# Minibinder contacts on a helical face of a ParB N-terminal domain

A helix that displays nonpolar side chains among arginines and lysines poses a mixed chemical problem. A binder must shield the greasy surface from water while leaving the neighboring positive charges solvated or paired. The target here, a ParB N-terminal domain-containing protein from an Anaerolineae bacterium, presented such a face to an 89-residue minibinder. All structures and effects on binding described below were computed, and none was measured at the bench.

Target sequence: MNSNYVSAYQQHALHAHDMFERNWRRGCFERLIASIKRAPCAIRLMADLCPQQRKPLNAGHAIQKPVRVERIVGTAGSLDFDQGFRPLRREKRARWISVAVAMMTDPHSLPPIRVVEVGQEYYVVDGHHRVSVAKALKRLYLDAQVVSYSCDTRGCLSG

Starting binder sequence: MKKFFKSEKVKKDLKEFLKEAENPVDAFEILDEKFKEYGFKDIKEAIEFLEFLLEFIEKNPGIEKSEEIYEMAKEMLEEFKDYEKKEEQ

Here is the predicted structure of the unmutated complex.
Amino acid sequence: MNSNYVSAYQQHALHAHDMFERNWRRGCFERLIASIKRAPCAIRLMADLCPQQRKPLNAGHAIQKPVRVERIVGTAGSLDFDQGFRPLRREKRARWISVAVAMMTDPHSLPPIRVVEVGQEYYVVDGHHRVSVAKALKRLYLDAQVVSYSCDTRGCLSG
Amino acid sequence: MKKFFKSEKVKKDLKEFLKEAENPVDAFEILDEKFKEYGFKDIKEAIEFLEFLLEFIEKNPGIEKSEEIYEMAKEMLEEFKDYEKKEEQ
């Protein structure tokens, strides 16, 4: 590896680094535009959907299945990404690149993400980097462990 | 806004920015913090600041890593100009 030849891993890592930079620059641009226009840019929080009560479906059991990346719209906790799942923090660069290389070369080595489903949309519990990379690579599906909830406005308010 | 960007405070901020940025990703994070501090009111002010930043980098070529930051700022300036043009349509 240190014999002046670039390994296949190093080539993928250089590509992933370029992707991270472009993705992050786009996110910076979108955030600055949103700030100037006074438009929302922050990632959606699951807690804001139904803050008082969510009722688990299937007795709270997770179901492992592929989920559509376009329907992953928010988070259950992490604020390290924007509404498009672009990274907000510089220290996330190394992990982002590592996940990107894995997704390009051996996607089955990546564990399923963990998400909560509410109203046909998904909120990430674990795997935010995998979602960010998948969106950057324009992937259609990600393997996920899905816990489904119903969220009724009457149930939330009367709760 | 061009007059504000010639102030000694802004020049000091830009020197510290160029010293602290280790790569283009880190530079954007720091720049985002400065944009929030300055509180640009419209896209035109952001364009003017980026133009000043590019001029500042050109006049201070001895600061390491400035070429990567220059290319980043140039790309961002083009994005803001494109956005401004499309908004008028």

In the starting model, binder helices 3, 4 and 5 lay against the target helix running from Trp24 to Lys37. Each variant carried several binder mutations and was compared with the incumbent, the best design up to that point.

## The nonpolar patch and the adjoining loop

F28Y/F80I/Y83V was predicted to weaken binding greatly. Binder Phe28 had rested on target Cys28, Phe80 on target Leu32, Ile33 and Ile36, and Tyr83 on target Ile33 and Lys37. The variant could not be placed reliably on the target. Trading two rings in helix 5 for smaller, branched side chains may have left the patch poorly covered.

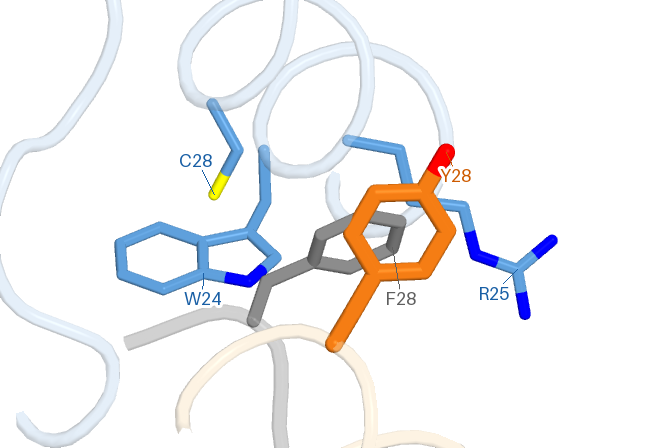
F28Y is shown near target Trp24, Arg25 and Cys28, with the old side chain gray, the new one orange and target residues blue. Each close-up shows one of several predicted models, with close polar atoms joined by dashes; the text follows the consensus of the predictions, so the two can differ.

With I43F/F80N/Y83W, predicted binding was far weaker, and no dependable arrangement emerged. Binder Ile43 had fitted against target Ile33, Ile36 and Lys37. Larger rings at positions 43 and 83 could have crowded this region, while Asn80 would have brought a polar amide to a greasy surface.

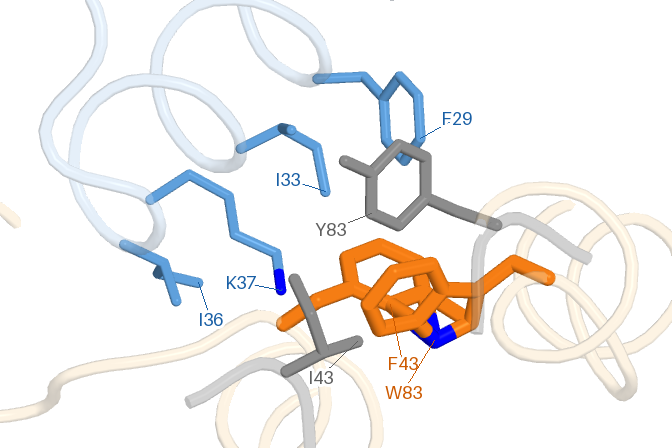
I43F and Y83W are overlaid on the earlier design's pose, beside target Phe29, Ile33, Ile36 and Lys37.

The modelled interface deteriorated sharply with K41H/D42H/I43R, leaving the binder's position uncertain. Binder loop residues Lys41 and Asp42 had only grazed target Ile36. The likelier culprit was Arg43, a positive charge introduced beside the target's isoleucines and Lys37.

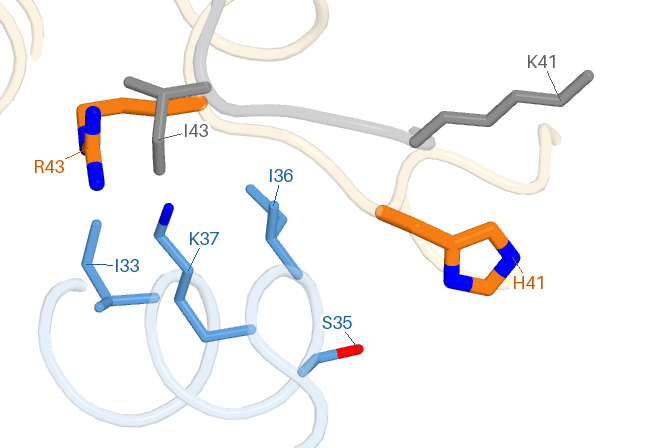
I43R and K41H are superimposed on the earlier design's pose, with target Ile33, Ser35, Ile36 and Lys37.

## Around target Trp24 and Arg25

V25I/F28Y/E29D left predicted binding essentially unchanged, and the starting design remained the incumbent. Binder residue 25 moved from target Trp24 to Arg90, Tyr28 kept target Cys28 and added Arg25, and Asp29 brushed target Trp24. Because tyrosine was tolerated here, the first variant's loss probably arose at position 80 or 83.

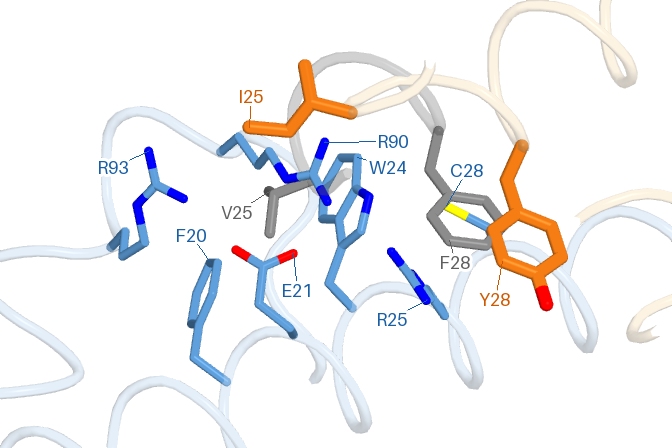
F28Y and V25I are shown among target residues including Trp24, Arg25, Cys28 and Arg90.

V25E/M76V/E79W was predicted to strengthen binding greatly and became the incumbent. Binder Glu25 stayed against target Trp24 and added a salt bridge to Arg90. Trp79 gave up the glutamate's salt bridge to target Arg26 but lay against Arg25, Arg26 and Phe29. An indole suits such surroundings because its broad face can meet both aromatic rings and arginine side chains. Val76 only skimmed target Leu32, which the methionine had pressed against, so the gain plausibly came from the other two mutations.

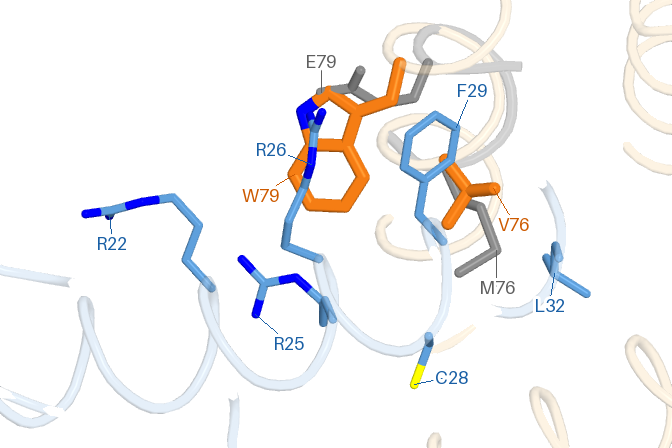
E79W and M76V are shown with target Arg22, Arg25, Arg26, Cys28, Phe29 and Leu32.

P24F/E25K/E75P made the modelled interaction much weaker. Binder positions 24 and 25 both left target Trp24, and lysine could not replace glutamate as a partner for target Arg90. Pro75 lost the salt bridge to target Arg25 and, lacking a backbone amide hydrogen, may also have distorted helix 5.

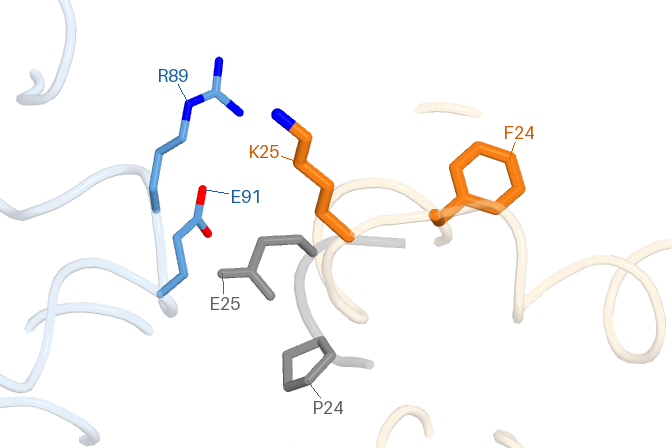
E25K and P24F are shown near target Arg89 and Glu91, with the old binder laid onto the new pose.

## The loop and the ends of the site

Predicted binding was far weaker for F40H/K41R/E87K, which had no well-defined placement. Binder Phe40 and Lys41 had made only glancing contact with target Ile36, whereas Glu87 had paired with target Lys37. Reversing that charge could have turned attraction into repulsion, and His40 may have unsettled the loop.

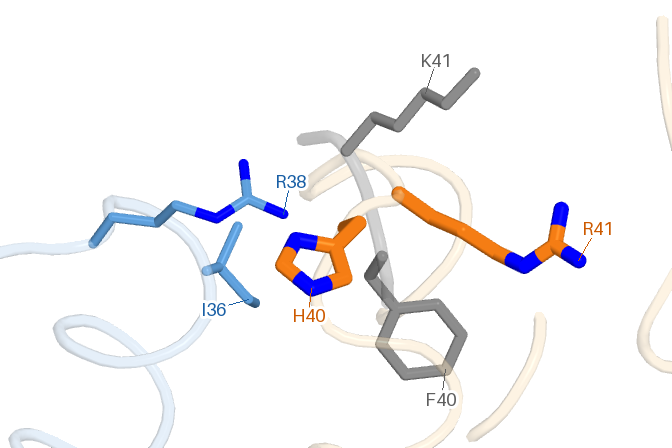
F40H and K41R are overlaid on the earlier design's pose, next to target Ile36 and Arg38.

P24S/E25D/E68A was predicted to weaken binding. Binder Pro24 and Glu25 had lain against target Trp24, and both Glu25 and Glu68 had formed salt bridges with target Arg90. None of the replacements kept a steady contact. Binder Phe28 took up Trp24 instead, apparently too little to compensate.

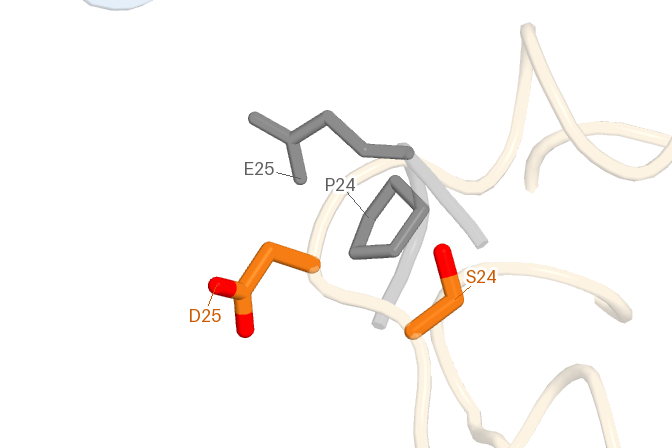
E25D and P24S are shown with the old binder laid onto the new pose and no target residue close enough to draw.

With K36Y/F40E/A46S, the modelled interface deteriorated severely, and no reliable complex was obtained. The original binder residues had merely skimmed target Ser35 or Ile36, so their contacts did not explain the loss. Phe40 may have supported the binder's own fold in a way that a charged side chain could not.

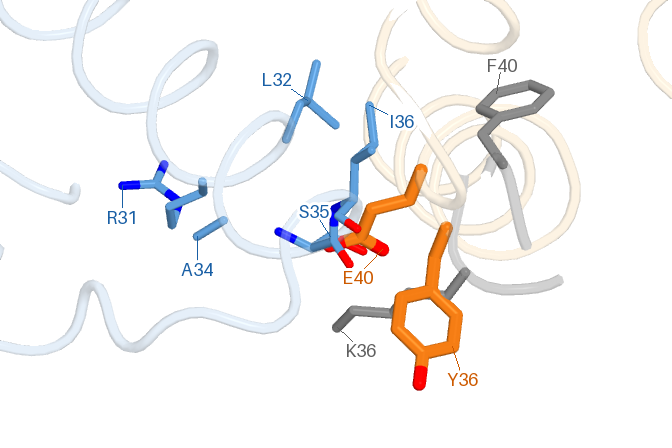
F40E and K36Y are superimposed on the earlier design's pose, with target Arg31, Leu32, Ala34, Ser35 and Ile36.

The modelled interaction became far weaker with P24V/I43P/F80Y, and the binder's orientation was unresolved. In the incumbent, binder Pro24 met target Trp24, Ile43 met target Ile36, and Phe80 sat among target Phe29, Leu32, Ile33 and Ile36. A hydroxyl buried at position 80 could be costly, although Pro43 may equally have disturbed helix 4.

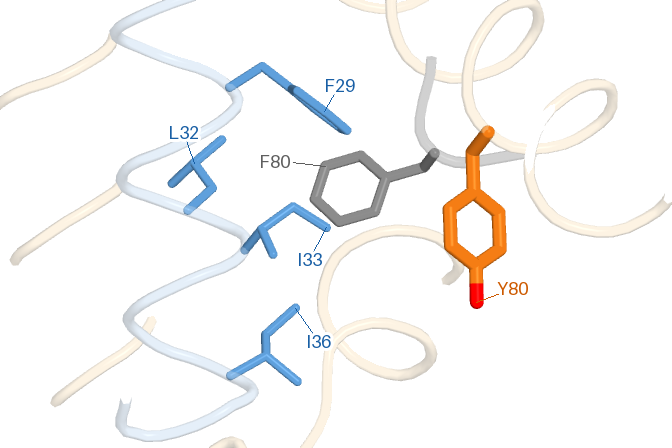
F80Y is overlaid on the earlier design's pose, among target Phe29, Leu32, Ile33 and Ile36.

## The charged rim

M72V/E75Q/Y83V gave weaker predicted binding. Binder Met72 had reached target Trp24, Arg25 and Cys28, but the shorter valine held none of them. Neutral Gln75 exchanged the salt bridge with target Arg25 for contact with Phe29. Val83 retained only a faint touch on target Ile33, where tyrosine had covered Phe29, Ile33 and Lys37. Lost reach and lost charge both probably contributed.

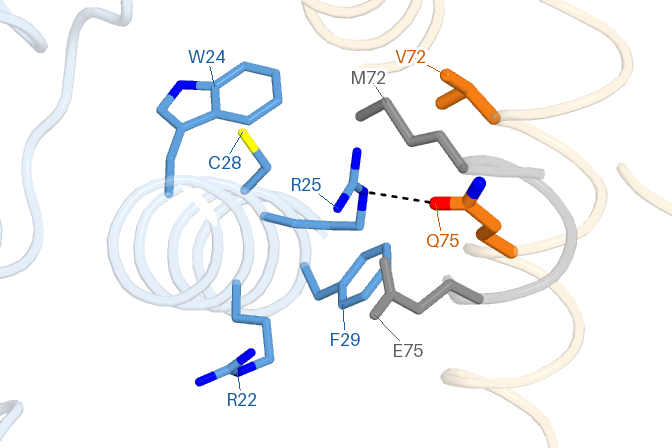
E75Q and M72V are shown with target Arg22, Trp24, Arg25, Cys28 and Phe29.

The modelled interface deteriorated with E25D/A46P/E75Y. Binder Asp25 formed a hydrogen bond to target Trp24 and salt bridges to Arg25 and Arg90, and Pro46 settled against target Ile36. However, Tyr75 lost the glutamate's pairing with target Arg25, and binder Pro24 left target Trp24. These losses, or strain from proline in helix 4, may have outweighed the new contacts.

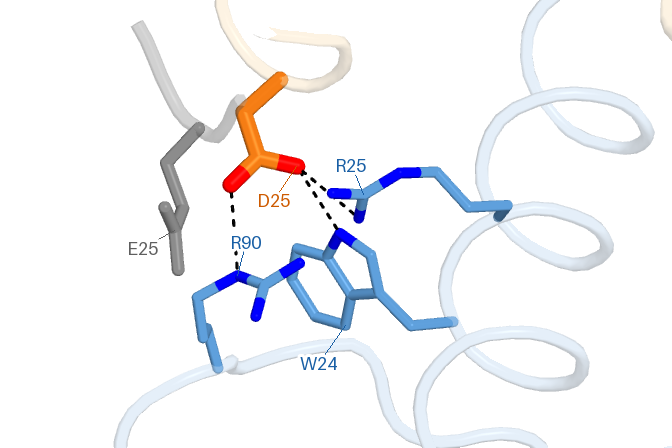
E25D is shown with target Trp24, Arg25 and Arg90.

E25N/F28Y/E87R was predicted to weaken binding. Binder Asn25 still touched target Trp24 but lost Arg90, and Arg87 no longer engaged target Lys37. Tyr28 kept target Cys28 and Leu32, added Trp24 and made a hydrogen bond to Arg31. Removing salt bridges at both ends of the site was thus the more plausible cause.

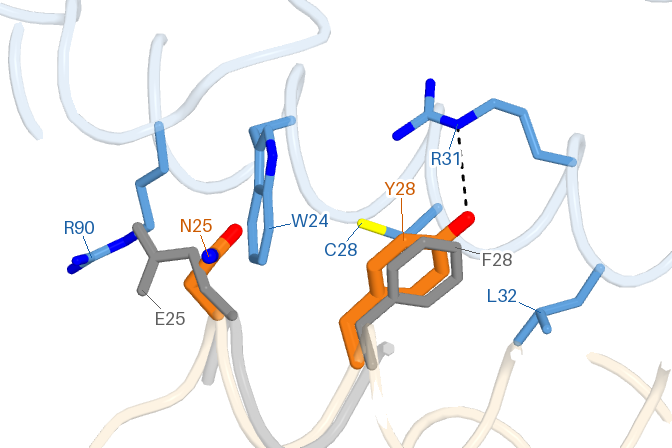
F28Y and E25N are shown with target Trp24, Cys28, Arg31, Leu32 and Arg90.

## Helix 5 opposite target Phe29

E20I/I30V/V76F made the modelled interaction stronger and became the incumbent. Binder positions 20 and 30 had no lasting target contact before or after. Where Val76 had only brushed target Phe29 and Leu32, Phe76 lay against both and extended to Arg25 and Cys28. The ring probably filled space left open by valine, although it was not tested alone.

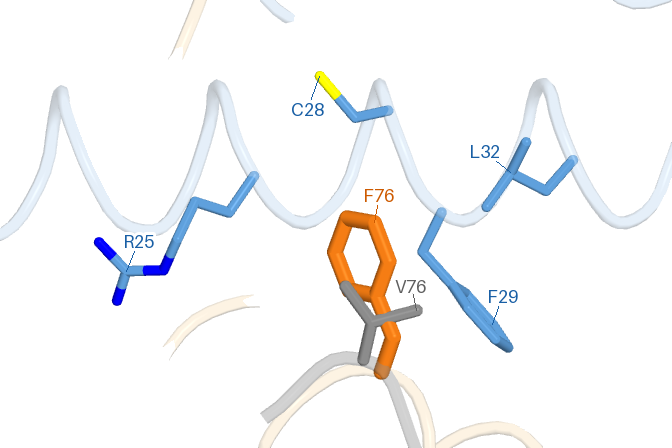
V76F is shown with target Arg25, Cys28, Phe29 and Leu32.

Predicted binding was weaker with K6L/K36A/W79E, which was not retained. Binder position 6 stayed away from the target, and Ala36 lost only a marginal touch on target Ser35. Glu79 regained its original salt bridge to target Arg26 and kept Phe29, but lost Arg25. This suggested that the indole's broad coverage was worth more here than the charge pair.

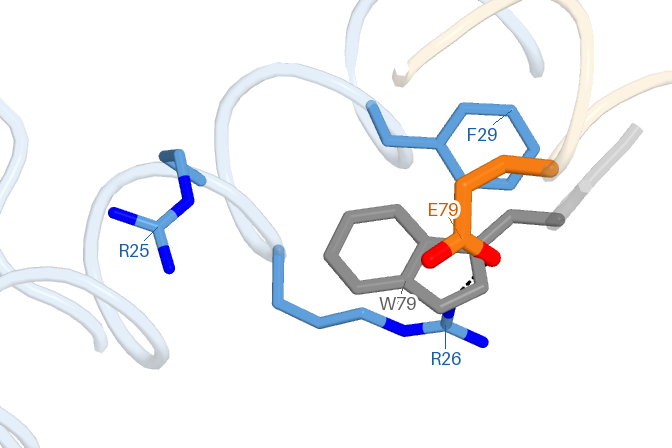
W79E is shown with target Arg25, Arg26 and Phe29.

## The resulting complex

The best design overall differed from the start by E20I/V25E/I30V/M76F/E79W. Its predicted binding was far stronger, and its interface was modelled with confidence.

Final binder sequence: MKKFFKSEKVKKDLKEFLKIAENPEDAFEVLDEKFKEYGFKDIKEAIEFLEFLLEFIEKNPGIEKSEEIYEMAKEFLEWFKDYEKKEEQ

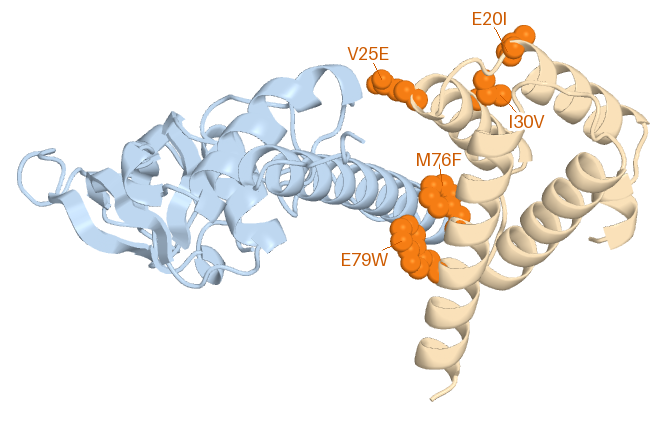
The final complex is shown with the target pale blue, the binder pale orange and side chains that differ from the start as orange spheres.

## What the target wants from a binder

The predictions favored broad aromatic coverage of the target helix. Binder Phe76 and Trp79 covered target Arg25 and Phe29, while Phe28, Phe35, Ile43, Phe80 and Tyr83 enclosed the stretch from target Cys28 to Lys37. Binder Pro24 and Met72 supplied nonpolar contact with target Trp24.

At the rim, the models favored glutamates, with binder Glu75 facing target Arg25 and Glu87 facing target Lys37. Binder Glu25 was also retained, although the final model showed it against target Trp24 without its earlier salt bridge to Arg90.

The predictions argued against removing or reversing these charges, shrinking the large side chains of helix 5, and introducing proline into helices 4 and 5. Every variant that altered binder Phe40, Ile43 or Phe80 lost a defined binding mode. Because mutations always came in groups, each of these preferences remained an inference.